Substitutions in a helical minibinder against a bacterial DUF86 domain-containing protein

The site on this bacterial DUF86 domain-containing protein posed a problem of mixed chemistry. Its mostly helical surface placed aliphatic and aromatic side chains among hydroxyls, amides and carboxylates, so a binder had to cover nonpolar patches without leaving buried polar groups unpaired.

Target sequence: MLSPQLQERLHHLCQLVEREVAHLQVTDQRLFQEPFTARRAAQLEEDIDLAERVDAFLARFGRLQDTLGSKLLPAYLSAFGEPVATFLENLDRAERLGLVPDADAWFTMRQLRNQMVHDYIRDAAILATSLQAAHEFVPVLIETATRFCQRIKHKSSGNS

Starting binder, 89 residues: GAEEELREIIREAARIAREVEDLEAARRGVYLARRGRANLALTERRAREAEDEEERERIRRIAMENLLREARALARELRRHIREVRRRQ

Predicted structure:
Amino acid sequence: MLSPQLQERLHHLCQLVEREVAHLQVTDQRLFQEPFTARRAAQLEEDIDLAERVDAFLARFGRLQDTLGSKLLPAYLSAFGEPVATFLENLDRAERLGLVPDADAWFTMRQLRNQMVHDYIRDAAILATSLQAAHEFVPVLIETATRFCQRIKHKSSGNS
Amino acid sequence: GAEEELREIIREAARIAREVEDLEAARRGVYLARRGRANLALTERRAREAEDEEERERIRRIAMENLLREARALARELRRHIREVRRRQ
């Protein structure tokens, strides 16, 4: 049985995750009404509004990923008596527990985000294909969030 | 070239992860190998979205240069750590 403190922390993180999902969905919908082509990427230097929408998407994509992977995942494992170790070990364990649909894809999403922040952006084709790939991974992030929050709600409510 | 060297680093890291007894070194080997494979998969995904062959070649070239630089740095750190572990024996 979870302590009241642990239940409150997990509940708080789920509320945070749900809000972050909603915010990401809005920016995802706005930015990708049309495919993000190399032509659109080339316009970012001169189109400040488009650049700000890209920045908002990347920030929200990364924020949800970090909240799930670096906050909720280790808190969940600790609360339910699982070992908490490296990020990769935690991801693999979460996949075995049915919380993460595909640990390899999830890790790949983290590498994609790192590359977009650090590596990348001087080439319009690389930026466009990276943003398009990130867009295509949004459903995987949302599915992960859904699994965690439903599992936490079920275990918290399943005292009956 | 660059892709061949990157794949060799990935294989070396996987080998280290299986063979080394030190837990931290094994974890670093797993990380390096898995990161390399993920980054190669991302490169292929980006290349598939490319509009023509020139764009595909540019995407691959830039990616391999960056990925190899990163992999070399991580491999150097891993090898340094293994040397430190062996000195303590």

All structures and effects on binding described here came from computational prediction, and none was measured in a laboratory. Each mutant was made from, and compared with, the best design so far, called the incumbent. All substitutions were in the binder.

1. The first mutant combined Arg34Met and Arg45Trp in helix 2 with Arg58Met and Asn66Asp in helix 3. Arg34 had rested on target Leu88 and Phe107 while forming salt bridges with Asp92 and Asp104. Arg45 had touched target Ala133 and paired with Glu136, Arg58 had paired with target Asp123, and Asn66 had lacked a steady partner. Predicted binding was essentially unchanged, and the starting design stayed. The binder adopted a different pose, with Met34 on target Val140 and Trp45 against target Gln115, Met116, Asp119 and Ile126, hydrogen-bonded to Ser130. Met58 and Asp66 made no lasting contact. The new packing may have offset the lost salt bridges.

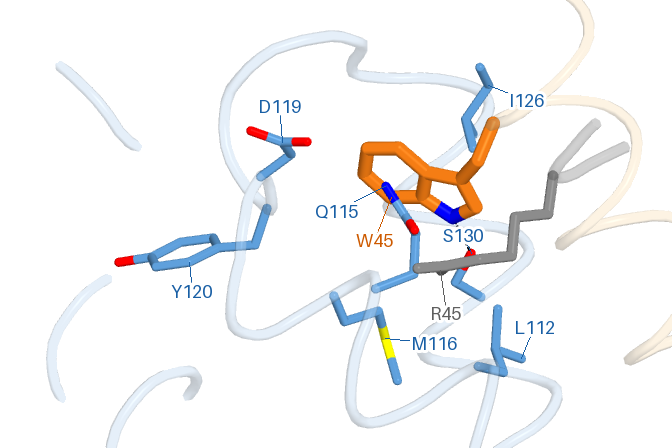
Arg45Trp, with the old binder laid onto the new pose, showing the old side chain in gray, the new one in orange, and target residues including Gln115, Met116 and Ser130 in blue. Only one of the repeated predictions is pictured each time, with dashes for its possible hydrogen bonds; the text follows the consensus of the predictions, so the two can differ.

2. Arg34Ala alone removed the side chain that reached target Leu88, Phe107, Asp92 and Asp104. It was predicted to impair binding severely and was dropped. The binder could not be placed reliably, which suggested that the starting design depended on this arginine's charge pairing or packing to hold its pose.

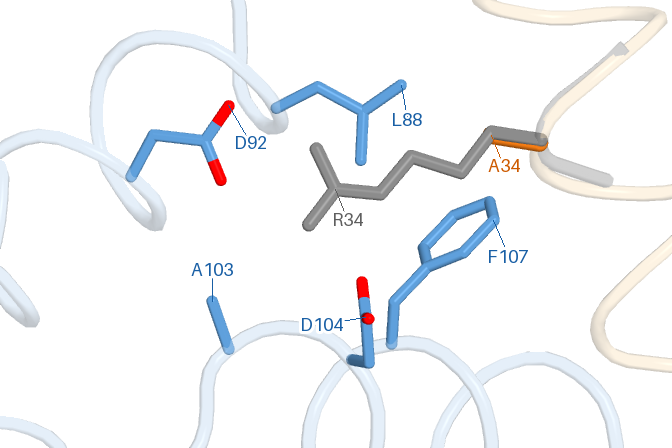
Arg34Ala laid onto the earlier pose, near target Leu88, Asp92, Asp104 and Phe107.

3. Ala41Val and Arg46Leu were made together in helix 2. Ala41 had made no steady contact, whereas Arg46 had hydrogen-bonded to target Gln115 and Ser130 and leaned on Thr129. The mutant ranked better and became the incumbent. Leu46 lay against target Thr129 and Ser130, with a backbone hydrogen bond to Thr129, and Val41 found no regular partner. Binder Asn39 lost its hydrogen bond to target Gln115, while binder Glu49 and Glu55 left target Thr129 and Ala125, respectively. These contacts did not clearly explain the gain, and neither substitution was isolated.

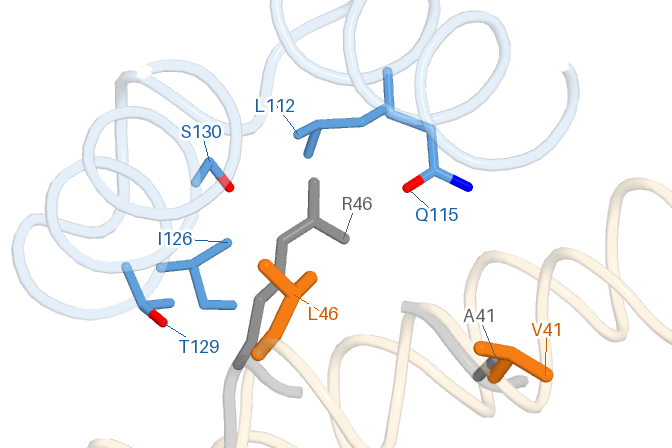
Arg46Leu and Ala41Val, with target Gln115, Thr129 and Ser130.

4. Leu42Phe enlarged a helix 2 side chain that had nestled against target Thr108 and Leu112. A large predicted loss followed, and leucine was kept. No dependable pose emerged, possibly because a rigid ring could not fit this central position as the smaller leucine did.

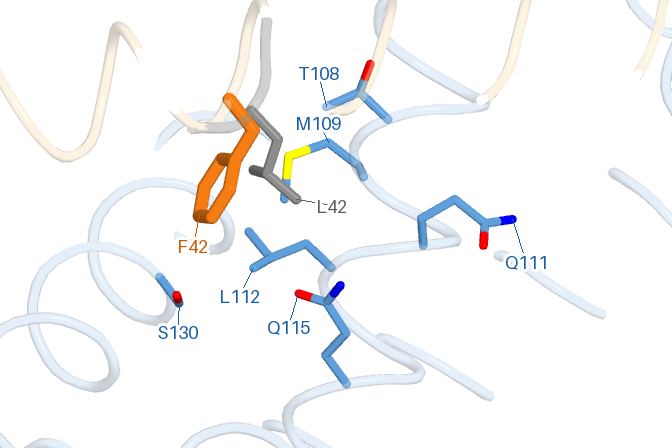
Leu42Phe, with target Thr108, Gln111 and Leu112.

5. Arg35Val shortened a helix 2 residue that had lain across target Phe107 and Gln111. The modelled interaction got stronger, and the substitution was carried forward. Val35 kept the Phe107 contact. In helix 3, Leu67 reached target Gln115 and Glu70 hydrogen-bonded to target Gln111, while Asn66 left target Tyr120. A compact nonpolar group probably suited the phenyl ring better than a flexible cation with no salt bridge.

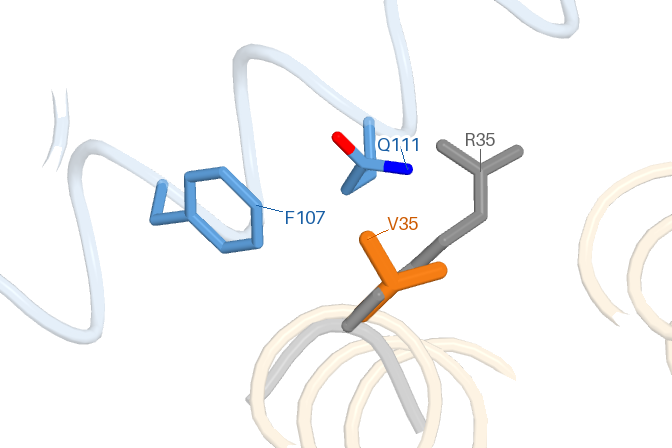
Arg35Val beside target Phe107 and Gln111.

6. Leu42Trp was paired with Ile62Met in helix 3. Leu42 had contacted target Thr108 and Leu112, and Ile62 target Ile126. The pair was predicted to destabilize the complex greatly and was discarded. Both new residues kept those partners, and Met62 added target Asp123. However, binder Leu46 lost target Ser130, Leu67 lost target Gln115, and Arg48 lost a salt bridge to target Glu136. The bulky indole may have displaced neighboring contacts, although a cost from methionine could not be excluded.

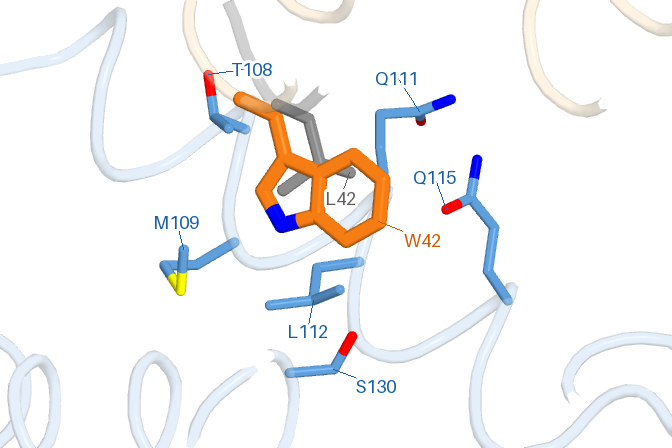
Leu42Trp among target Thr108, Leu112, Gln115 and Ser130.

7. This mutant carried Arg34Met with the helix 3 substitutions Ile59Phe and Glu70Trp. Arg34 had bridged to target Asp92 and Asp104 across Leu88 and Phe107, Ile59 had touched target Ile126, and Glu70 had hydrogen-bonded to target Gln111 and Gln115. It ranked far worse, leaving the incumbent in place. Its position on the target was uncertain. Lost polar pairing and added aromatic bulk were both plausible causes.

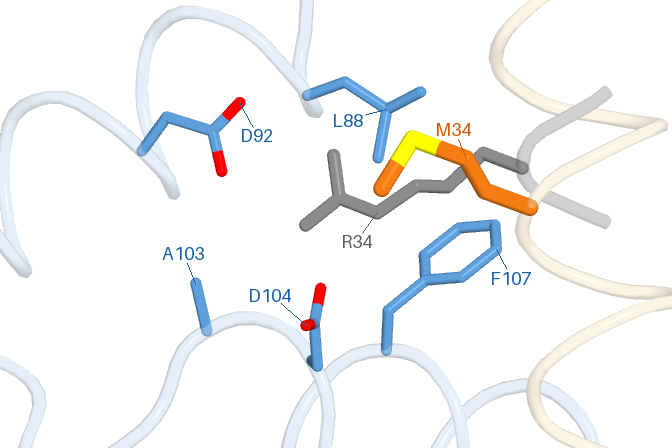
Arg34Met superposed on the earlier pose, with target Leu88, Asp92, Asp104 and Phe107.

8. Ile59Gln, Asn66Arg and Glu70Leu all altered helix 3. Ile59 had sat on target Ile126, Asn66 had grazed target Gln115 and Asp119, and Glu70 had bonded to target Gln111 and Gln115. The modelled interaction became much weaker, and none was retained. Without a trustworthy pose the cause stayed open, though a polar amide facing isoleucine and a leucine facing glutamines both seemed poor matches.

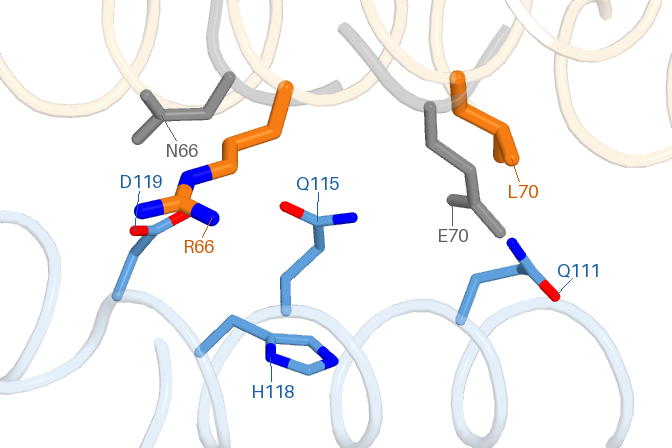
Asn66Arg and Glu70Leu laid onto the earlier pose, near target Gln111, Gln115 and Asp119.

9. Arg34Ala was tested alone again, now alongside the inherited Val35, Val41 and Leu46. The arginine had still engaged target Leu88, Phe107, Asp92 and Asp104. The predicted loss was large, and the incumbent stood. Ala34 touched only target Phe107, and binder Arg48 lost its pairing with target Glu136. In this background, apparently, nothing compensated for the missing salt bridges and Leu88 contact.

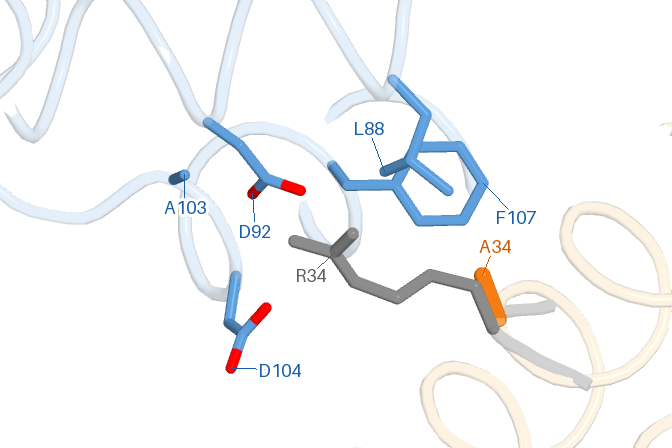
Arg34Ala, with target Leu88, Asp92, Asp104 and Phe107.

10. Leu46Val and Glu49Arg in helix 2 were combined with Ala63Pro in helix 3. Leu46 had covered target Thr129 and Ser130, Glu49 had sat near the like-charged target Glu136, and Ala63 had brushed target Ile126. The set was predicted to impair binding sharply and was rejected. Val46 only skimmed the surface, while Pro63 met target Ile126 and binder Glu55 regained target Ala125. Arg49 touched target Thr129 and paired with Glu136, but binder Arg45 and Arg48 lost their bridges to that glutamate, and Arg45 also left target Ala133. The new pairing thus seemed merely to replace existing ones, and proline may have strained its helix.

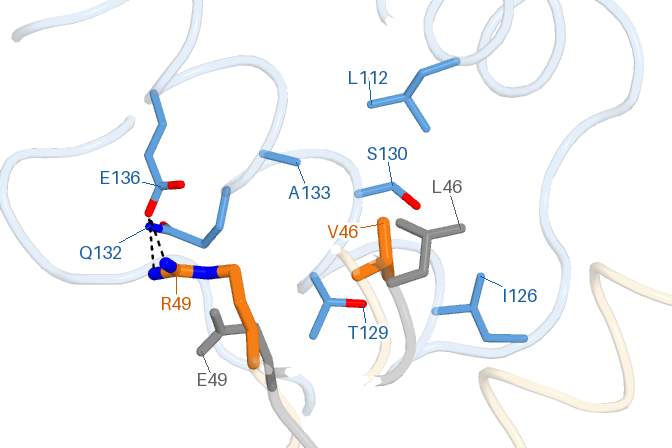
Leu46Val and Glu49Arg, with target Thr129, Ser130 and Glu136.

11. Arg34Ala, Arg37Lys and Glu49Phe in helix 2 were joined by Leu67Ala in helix 3. Arg34 had contacted target Leu88, Phe107, Asp92 and Asp104, and Arg37 nothing consistently. Glu49 had lain near target Glu136, and Leu67 against target Gln115. Together they were predicted to improve binding, giving a new incumbent. Phe49 spread over target Thr129, Gln132, Ala133 and Glu136, and Ala34 touched target Leu88 and Phe107, while Lys37 and Ala67 had no steady partners. Binder Val35 and Asn39 engaged target Gln111, and Arg45 shifted from target Ala133 to Phe137. Exchanging charge repulsion for broad packing at position 49 may have outweighed the loss of Arg34, but that substitution was not tested alone.

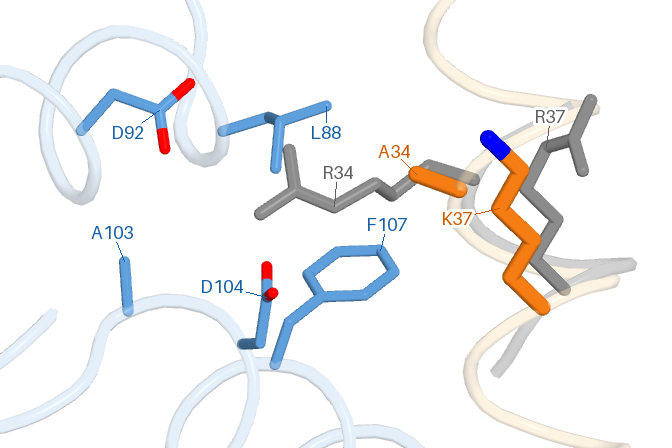
Arg34Ala and Arg37Lys, with target Leu88, Asp92, Asp104 and Phe107.

12. Leu46Arg restored the starting residue, accompanied by Ala63Leu and Ile82Leu in helix 3. Leu46 had rested on target Thr129 and Ser130, and neither Ala63 nor Ile82 had held a steady contact. The combination was predicted to stabilize the complex and was adopted. Arg46 kept that packing and hydrogen-bonded to target Gln115, Thr129 and the Ile126 backbone. Leu63 reached target Ile126, while Leu82 remained without a partner. Binder Tyr31 gained target Leu88, and Arg48 lost its bridge to target Glu136. Added hydrogen bonds and nonpolar cover plausibly helped, but because mutant 3 had improved while losing Arg46, arginine could not be credited by itself.

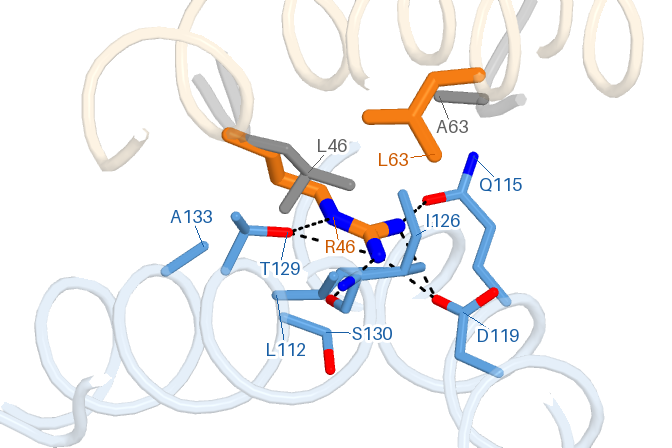
Leu46Arg and Ala63Leu, with target Gln115, Ile126, Thr129 and Ser130.

13. Arg27Asn and Phe49Ile changed opposite ends of helix 2. Arg27 had touched Thr86 in a target loop and paired with target Glu89, and Phe49 had covered target Thr129, Gln132, Ala133 and Glu136. The mutant ranked about level with the incumbent, which was kept. Asn27 scarcely reached Thr86, and Ile49 retained the ring's partners except Glu136. Unless opposing effects cancelled, the outlying salt bridge was dispensable and an aliphatic group sufficed at position 49.

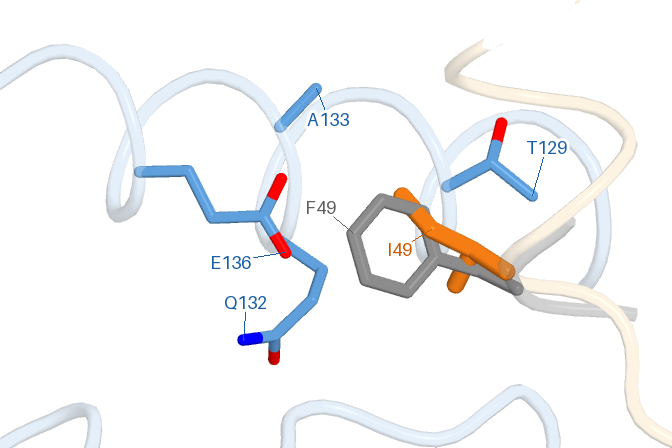
Phe49Ile, with target Thr129, Gln132, Ala133 and Glu136.

14. Arg27Val, Leu42Tyr and Glu70Leu were introduced together. Arg27 had engaged target Thr86 and Glu89, Leu42 had fitted against target Thr108, Gln111 and Leu112, and Glu70 had hydrogen-bonded to target Gln111. The result was a large predicted loss, so the incumbent remained. No credible pose was found. Crowding at position 42 would agree with mutants 4 and 6, although removing Glu70 had also accompanied the losses in mutants 7 and 8.

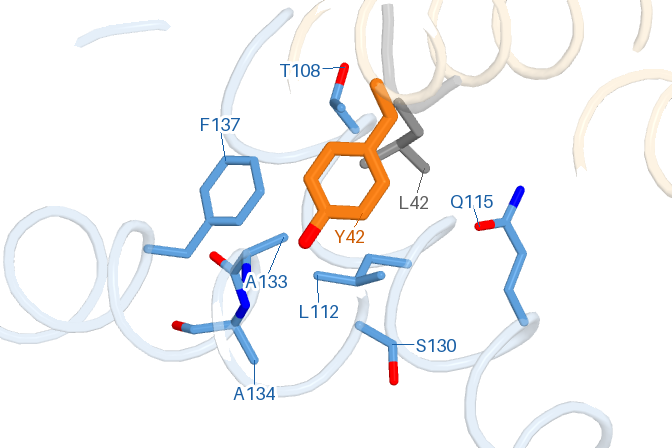
Leu42Tyr laid onto the earlier pose, near target Thr108, Leu112 and Phe137.

15. Ala38Gly, Asn39Asp, Arg45Ile and Arg46Gln ran along helix 2. Ala38 had touched target Phe107, Thr108 and Gln111, and Asn39 had hydrogen-bonded to target Gln111 and Gln115. Arg45 had paired with target Glu136 and lain on Phe137, and Arg46 had bonded to target Gln115, Thr129 and the Ile126 backbone. The mutant ranked worse and was set aside. Gly38 only grazed target Thr108, Asp39 bonded to target Gln111 alone, and Ile45 lay on target Ala133 and Phe137. Gln46 hydrogen-bonded to target Gln115, Thr129 and Ser130. Thinner packing, glycine's flexibility and the missing salt bridge could each have contributed.

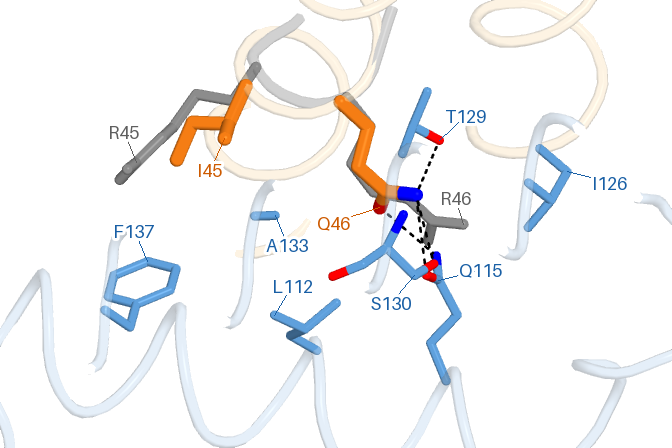
Arg46Gln and Arg45Ile, with target Gln115, Thr129, Ser130, Ala133 and Phe137.

Mutant 12 was the best design overall and ranked far better than the start. It carried Arg34Ala, Arg35Val, Arg37Lys, Ala41Val, Glu49Phe, Ala63Leu, Leu67Ala and Ile82Leu, and its interface was predicted with confidence.

Final sequence: GAEEELREIIREAARIAREVEDLEAARRGVYLAAVGKANLVLTERRARFAEDEEERERIRRILMENALREARALARELRRHLREVRRRQ

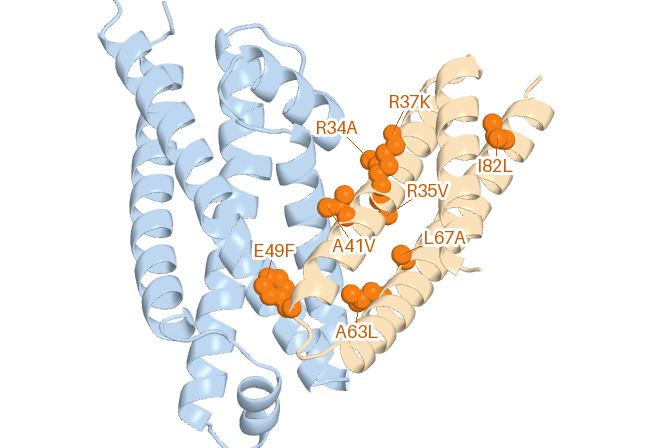
The whole final complex, with the target in pale blue, the binder in pale orange and side chains that differ from the start as orange spheres.

Overall, the predictions favored compact nonpolar residues along binder helix 2, with Val35 and Ala38 on target Phe107 and Leu42 against target Thr108 and Leu112. The best-ranked designs also placed phenylalanine or isoleucine at position 49, over target Thr129 and Ala133, and gathered Ile59, Ile62 and Leu63 of helix 3 around target Ile126. Polar partners completed the interface: binder Asn39 and Glu70 for target Gln111, Arg45 for target Glu136, and Arg58 for target Asp123. Position 46 accommodated leucine or arginine, each long enough to cover target Thr129 and Ser130.

The predictions disfavored aromatic residues at position 42, and shortening Arg34 to alanine without accompanying substitutions. Hydrophobic replacements for Glu70, changes to Ile59, and proline or glycine in the contacting helices also came with predicted losses, although these were tested only in combination.